Engineer: A lone tryptophan sits in a loop of our target, a polymerase nucleotidyl transferase domain-containing protein from unclassified Methanosarcinales.

The target is MGKERSKLIKSLKEFKDIICQKYDIKEVILFGSQVSGTADEESDVDLIVVGDEFKDKSPLKRPFELYLEWTMDYPVDFLCYTPEEFEEKRNEISIVRHAIHEGIAI

The starting nanobody is QVQLVESGGGLVQAGGSLRLSCVVSGSTSSDYMMGWYRQAPGKQRELVAAIIPDDSLLYVDSVKGRFTISKDNAKKTVYLQMNSLKPEDTADYFCNLILFDDRARHVWGQGTQVTVSS

Analyst: That is target Trp70, between a helix carrying Phe64, Tyr67 and Leu68 and a strand carrying Val76. Numbering is sequential along each chain, not by antibody convention. All structures and binding effects here are computed predictions, not laboratory measurements. The best binder so far is the template.

Engineer: Binder Asp54 pairs with target Lys61, Leu58 grazes target Glu65 and Leu68, and Ala104 meets target Tyr67 and the Val76 backbone. Is binding preserved in p.Asp54Met/p.Leu58Met/p.Ala104Gln?

Analyst: No, predicted binding is reduced. No reliable pose emerges, so the cause stays open.

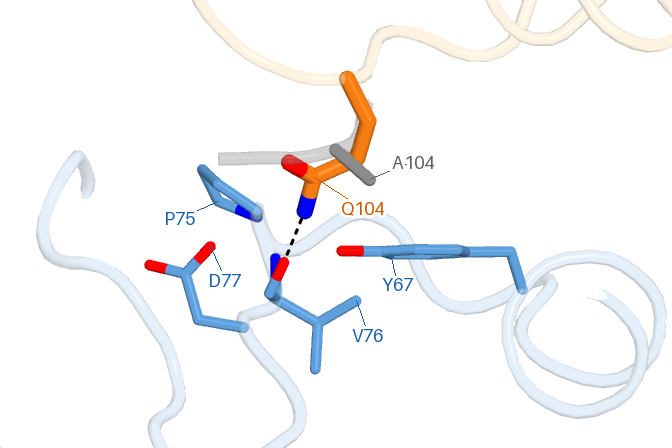
Binder p.Ala104Gln, old side chain gray and new orange, with target Tyr67, Pro75, Val76 and Asp77 in blue. Here and below, any dashes link polar atoms that lie close in one sampled model; only those that persist from model to model count as bonds in the text.

Engineer: In CDR3, Phe100 touches target Tyr67, Arg103 salt-bridges target Asp44 and Asp46, and His106 hydrogen-bonds to the target backbone at Tyr67 and Trp70. Any penalty from p.Phe100Met/p.Arg103Phe/p.His106Ile?

Analyst: Yes, a predicted penalty, with an uncertain pose. The new side chains cannot form those polar bonds, which may explain it.

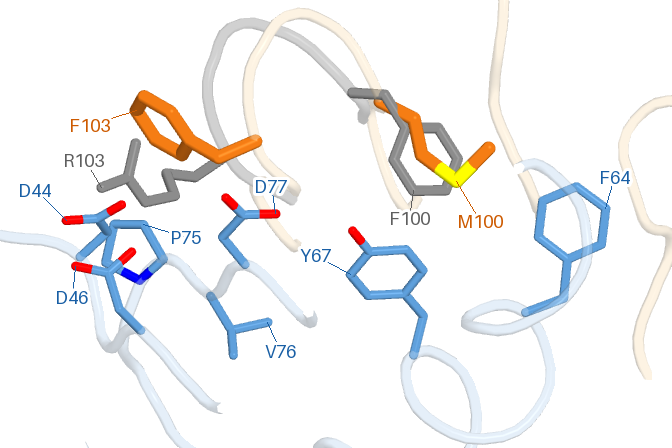
Replacements p.Arg103Phe/p.Phe100Met with target Asp44, Asp46 and Tyr67.

Engineer: Binder Pro53 rests on target Phe64. Is p.Pro53Tyr/p.Leu58Gln/p.Ala104Ser expected to increase affinity?

Analyst: No, a large decrease is expected. The mutant has no dependable placement, and no single replacement can be blamed.

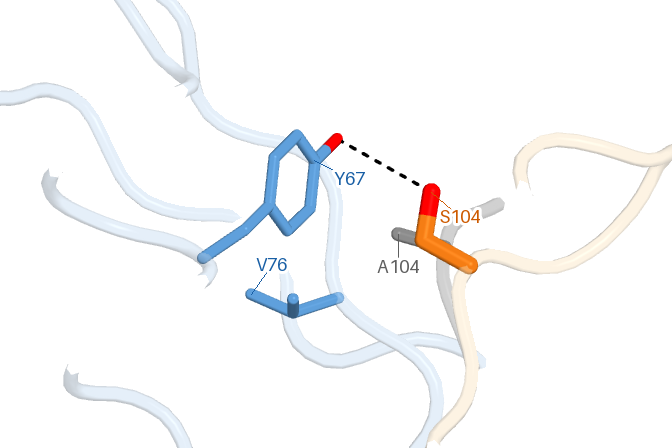
Replacement p.Ala104Ser with target Tyr67 and Val76.

Engineer: Would p.Pro53Lys/p.Asp102Asn, changing that proline and a CDR3 aspartate without steady contact, make the binder better?

Analyst: Probably not; the prediction looks unchanged. Lys53 still lies against target Phe64 and Asn102 stays free, so proline seems dispensable.

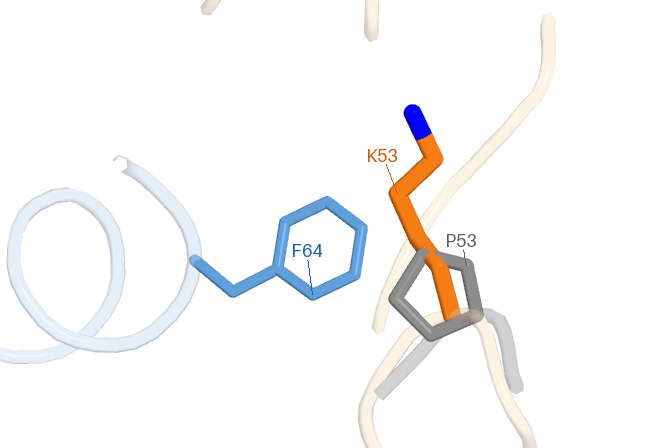
Replacement p.Pro53Lys with target Phe64.

Engineer: Is binding preserved in p.Asp54Ser/p.Ala104Glu, which alters the partners of target Lys61, Tyr67 and Val76?

Analyst: No, predicted binding falls sharply, with no trustworthy pose. Serine gives up the salt bridge, and glutamate may sit poorly near target Asp77.

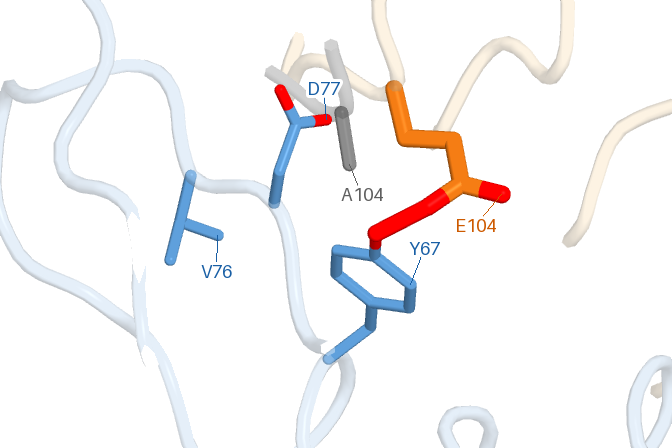
Replacement p.Ala104Glu with target Tyr67, Val76 and Asp77.

Engineer: Binder Ile52 touches target Phe64, and His106 leans on target Trp70 besides bonding to backbone. Any penalty from p.Ile52Leu/p.His106Asn?

Analyst: None; it's a large predicted bonus, and this becomes the template. Leu52 keeps the Phe64 contact, while Asn106 hydrogen-bonds to the target backbone at Trp70 and Met72. Its compact amide may suit that loop, though the replacements are not separated.

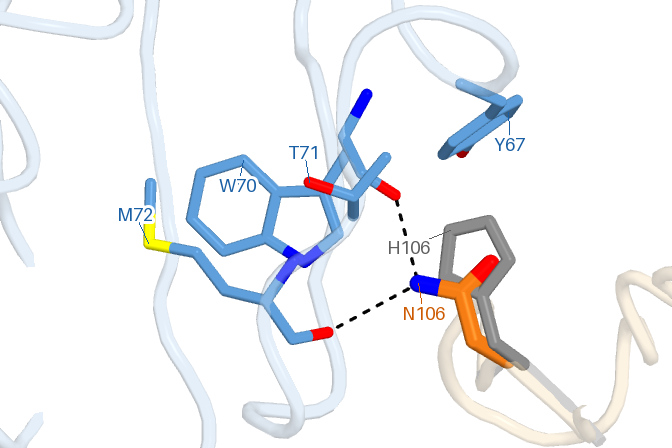
Replacement p.His106Asn with target Tyr67, Trp70 and Met72.

Engineer: Is p.Phe100Arg/p.Asp102Gly/p.Asn106His expected to increase affinity? It changes the ring on target Tyr67, the free aspartate and that amide.

Analyst: No, a steep decrease is expected. His106 resumes its earlier contacts, Arg100 touches target Phe64, and binder Arg105 leaves target Pro75. Losing the bond to Met72 plausibly contributes.

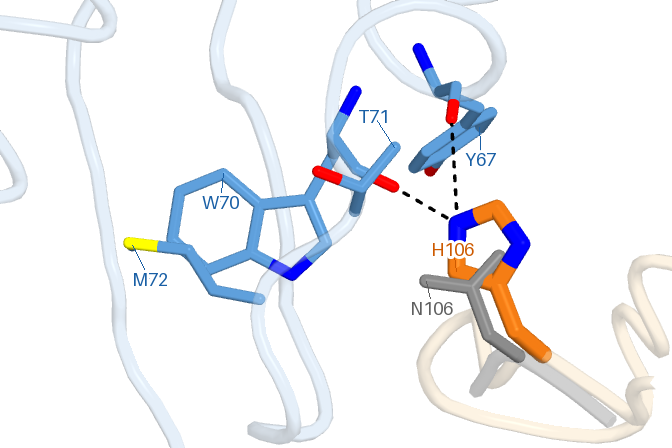
Replacement p.Asn106His with target Tyr67, Trp70 and Met72.

Engineer: Would p.Asp54Thr/p.Arg103Tyr/p.Arg105Asn improve the binder? The old residues hold target Lys61, the acidic patch around Asp46, and Pro75, respectively.

Analyst: Probably not; it looks far worse in prediction. Removing salt bridges could matter, but without a credible pose the culprit is unclear.

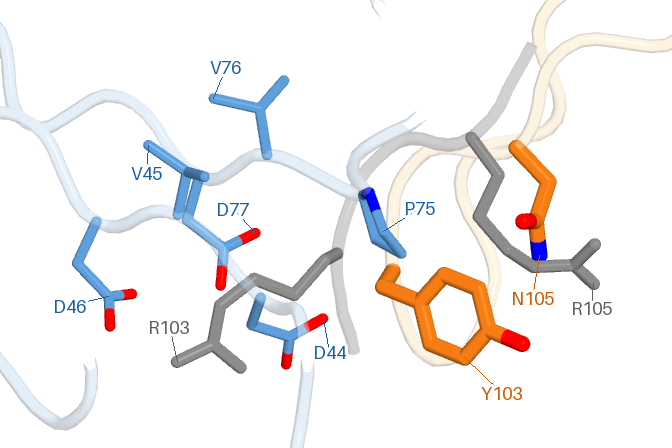
Replacements p.Arg103Tyr/p.Arg105Asn with target Asp44, Asp46 and Pro75.

Engineer: Is binding preserved in p.Pro53Met/p.Arg105Phe, where the old residues touch target Phe64 and Pro75?

Analyst: No, modelled binding is reduced. Both contacts persist, while binder Leu52 gains target Leu68 and Asp54 gains target Phe64, so the contacts don't explain it.

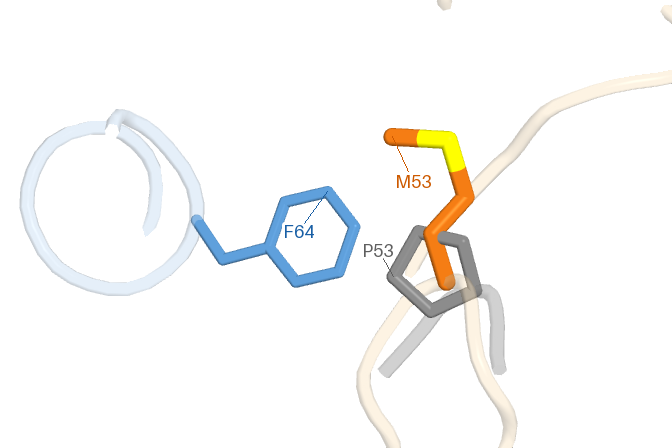
Replacement p.Pro53Met with target Phe64.

Engineer: Any penalty from p.Asp54Glu/p.Leu58Ile, at CDR2's bridge to target Lys61 and its light touch on Glu65 and Leu68?

Analyst: None predicted, and no bonus either. Glu54 only brushes target Lys61 and Phe64, and Ile58 brushes target Leu68. The bridge seems expendable here, with the charge retained.

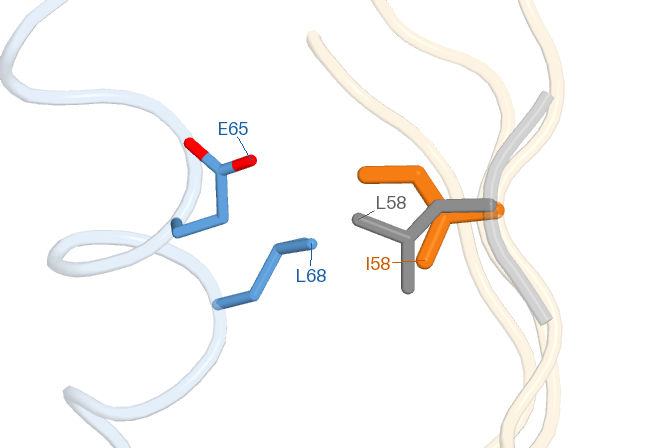
Replacement p.Leu58Ile with target Glu65 and Leu68.

Engineer: Binder Leu52 sits on target Phe64, Leu58 skims the helix, and Arg103 holds the acidic patch. Should p.Leu52Tyr/p.Leu58Lys/p.Arg103Tyr increase affinity?

Analyst: No, little change is expected, so the template stays. Tyr52 hydrogen-bonds to target Glu65, Lys58 salt-bridges it, and both touch target Leu68, which binder Ile98 releases. Tyr103 covers the patch and hydrogen-bonds to target Asp46, apparently standing in for arginine.

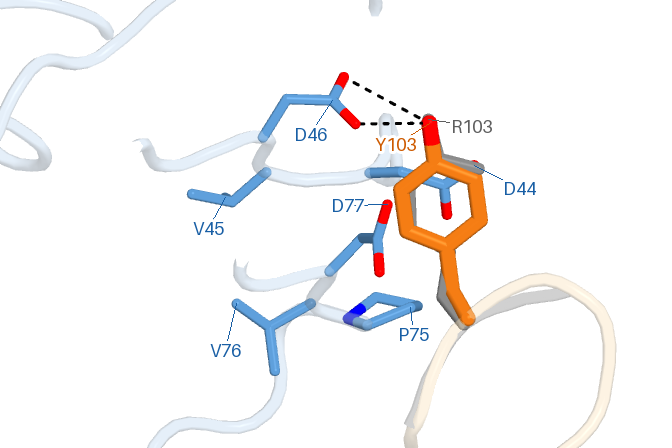
Replacement p.Arg103Tyr with target Asp44, Asp46 and Asp77.

Engineer: Would p.Leu52His/p.Pro53Glu/p.Leu58Asn, in the CDR2 surface facing target Phe64 and Leu68, make the binder better?

Analyst: Probably not; the prediction is much worse, with no settled pose. These polar side chains may cover the hydrophobic helix face poorly.

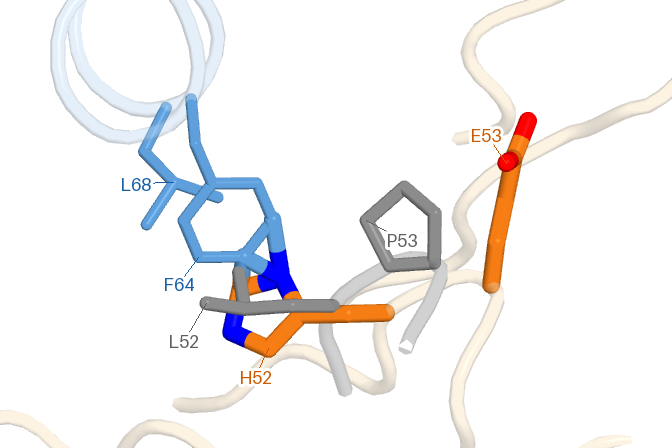
Replacements p.Leu52His/p.Pro53Glu with target Phe64 and Leu68.

Engineer: Binder Ala50, Leu52 and Asp54 meet target Leu68, Phe64 and Lys61, respectively. Is binding preserved in p.Ala50Val/p.Leu52Ile/p.Asp54Glu?

Analyst: No, predicted binding drops greatly, and placement is uncertain. Glu54 is tolerated in an earlier mutant, so crowding by the beta-branched valine or isoleucine seems likelier.

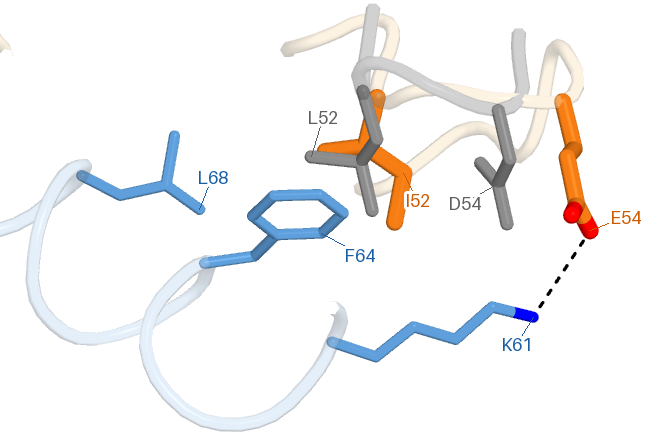
Replacements p.Asp54Glu/p.Leu52Ile with target Lys61, Phe64 and Leu68.

Engineer: Asp31 in CDR1 has no steady partner, Leu58 skims the helix, and Arg103 bridges the target aspartates. Any penalty from p.Asp31Val/p.Leu58Lys/p.Arg103Tyr?

Analyst: None; a predicted bonus makes this the template. Val31 stays free, Lys58 touches target Leu68, and Tyr103 bonds to target Asp46. Target Tyr67 trades binder Phe100 for Tyr32 and Met33, and target Leu68 trades binder Ile98 for Leu52. Lys58 and Tyr103 bring no gain alongside Tyr52, so Val31 or keeping Leu52 may matter.

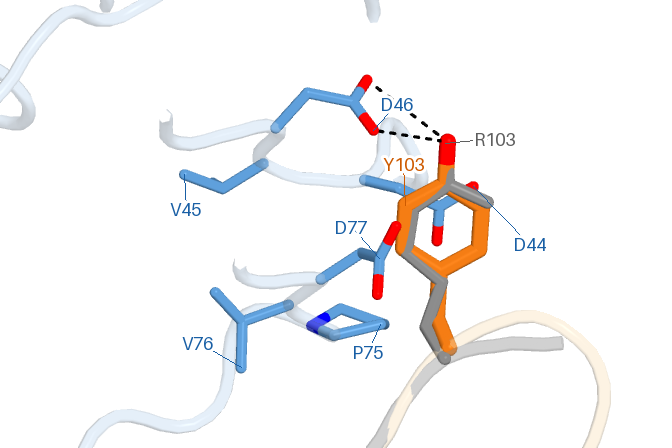
Replacement p.Arg103Tyr with target Asp46, Pro75 and Val76.

Engineer: Binder Leu57 lacks steady contact, Ile98 touches target Tyr67, and Phe100 now only grazes it. Is p.Leu57Ile/p.Ile98Val/p.Phe100Arg expected to increase affinity?

Analyst: Yes, an increase is expected, and this becomes the template. Ile57 and Val98 make no steady contact, Arg100 skims target Tyr67 and Asp77, and binder Met33 and Ala50 loosen from target Leu68. Contacts explain little, though positive charge near the acidic patch may help.

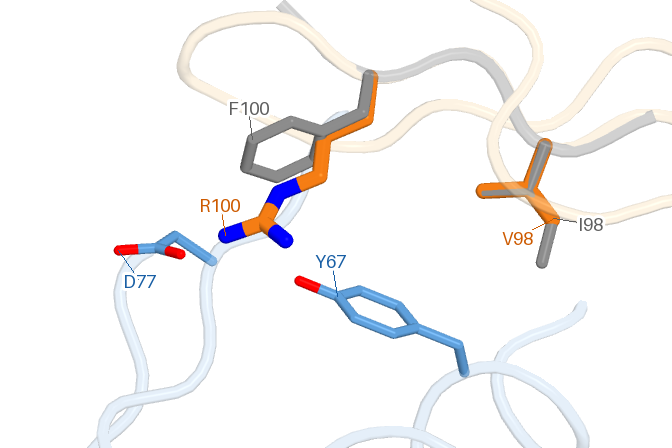
Replacements p.Phe100Arg/p.Ile98Val with target Tyr67 and Asp77.

Engineer: Binder Leu99 has no steady partner, Asp102 brushes target Asp77, and Asn106 bonds to the loop. Would p.Leu99Glu/p.Asp102His/p.Asn106His be better?

Analyst: Probably not; predicted binding looks far worse. Glu99 and His102 contact much as before, while His106 swaps the bond to target Met72 for Tyr67. That again suggests a preference for asparagine, without isolating it.

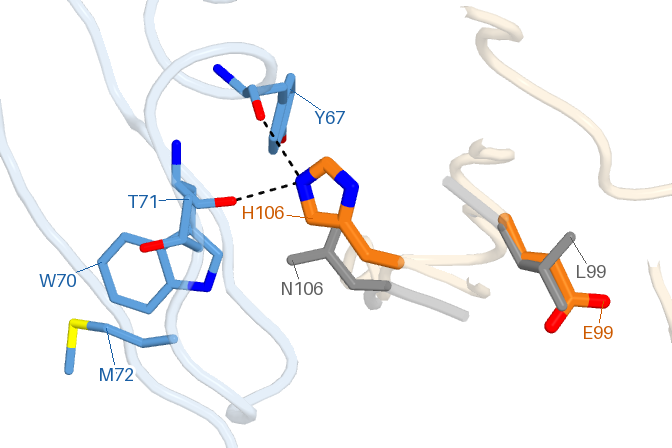
Replacements p.Asn106His/p.Leu99Glu with target Tyr67, Trp70 and Met72.

Engineer: Is binding preserved in p.Tyr32Phe/p.Tyr103His/p.Asn106Phe, changing the partners of target Tyr67, the acidic patch and the loop backbone?

Analyst: No, it's predicted to be greatly reduced. Phe32 touches target Phe64 and Tyr67, and His103 bonds to target Asp44 and Asp46. Phe106 lies against target Tyr67, Trp70 and Val76 without hydrogen bonds, and binder Tyr37 and Trp108 lose target Thr71. A loosened grip on the loop is a likely reason.

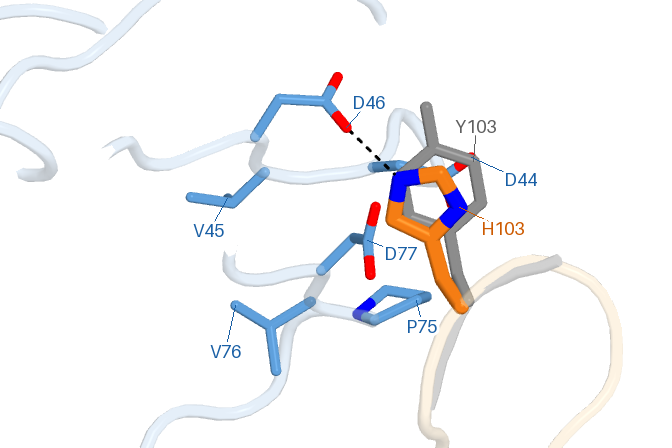
Replacement p.Tyr103His with target Asp44, Asp46 and Asp77.

Engineer: Binder Ala50 grazes target Leu68, Tyr103 covers the patch, and Ala104 meets target Tyr67 and Val76. Any penalty from p.Ala50Ser/p.Tyr103Lys/p.Ala104Pro?

Analyst: None predicted, and no bonus, so the template stays. Ser50 still grazes, Lys103 salt-bridges target Asp44, Asp46 and Asp77, and Pro104 keeps alanine's contacts. Proline has no backbone NH, so its carbonyl presumably makes the bond to Val76.

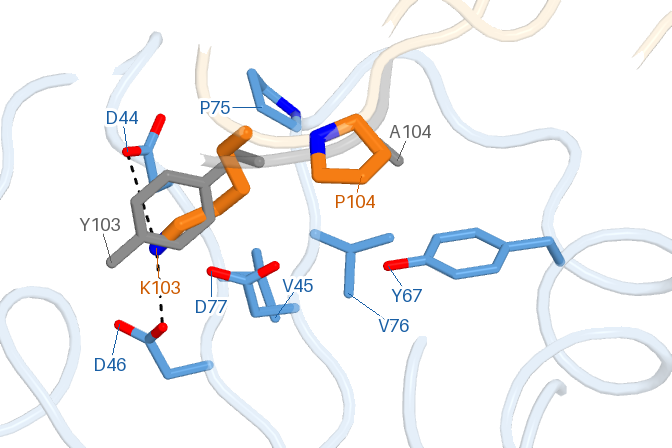
Replacements p.Tyr103Lys/p.Ala104Pro with target Asp44, Asp46, Tyr67 and Val76.

Engineer: Which design comes out best?

Analyst: The template carrying p.Asp31Val/p.Ile52Leu/p.Leu57Ile/p.Leu58Lys/p.Ile98Val/p.Phe100Arg/p.Arg103Tyr/p.His106Asn. It is predicted to bind far better than the start, with a confidently modelled interface.

Its sequence is QVQLVESGGGLVQAGGSLRLSCVVSGSTSSVYMMGWYRQAPGKQRELVAAILPDDSIKYVDSVKGRFTISKDNAKKTVYLQMNSLKPEDTADYFCNLVLRDDYARNVWGQGTQVTVSS

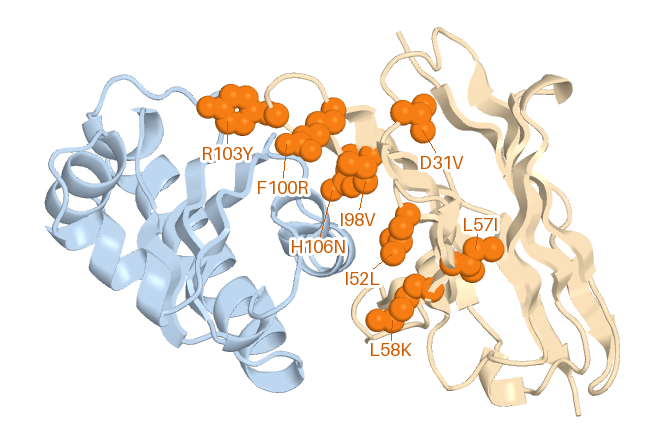
The final complex, target pale blue and binder pale orange, with side chains that differ from the start as orange spheres.

Engineer: What does this target want from a binder?

Analyst: The predictions favor hydrophobic cover for target Phe64, Tyr67 and Leu68, supplied by binder Tyr32, Met33, Leu47, Leu52, Pro53 and the long chain of Lys58, with an acidic residue at 54 near target Lys61. At the target loop, they favor a small amide at binder 106 bonding to backbone, with framework Tyr37 and Trp108 against target Thr71. At the acidic patch, binder 103 can be tyrosine, arginine or lysine, each able to pack and donate hydrogen bonds. Beside it they favor alanine or proline at 104, and Arg105 on target Pro75.

They disfavor mutants with bulky residues at binder 106, polar ones at 104, uncharged ones at 54, beta-branching at both 50 and 52, or a broadly polar CDR2 face. Every mutant combines replacements, so each single-position preference remains an inference.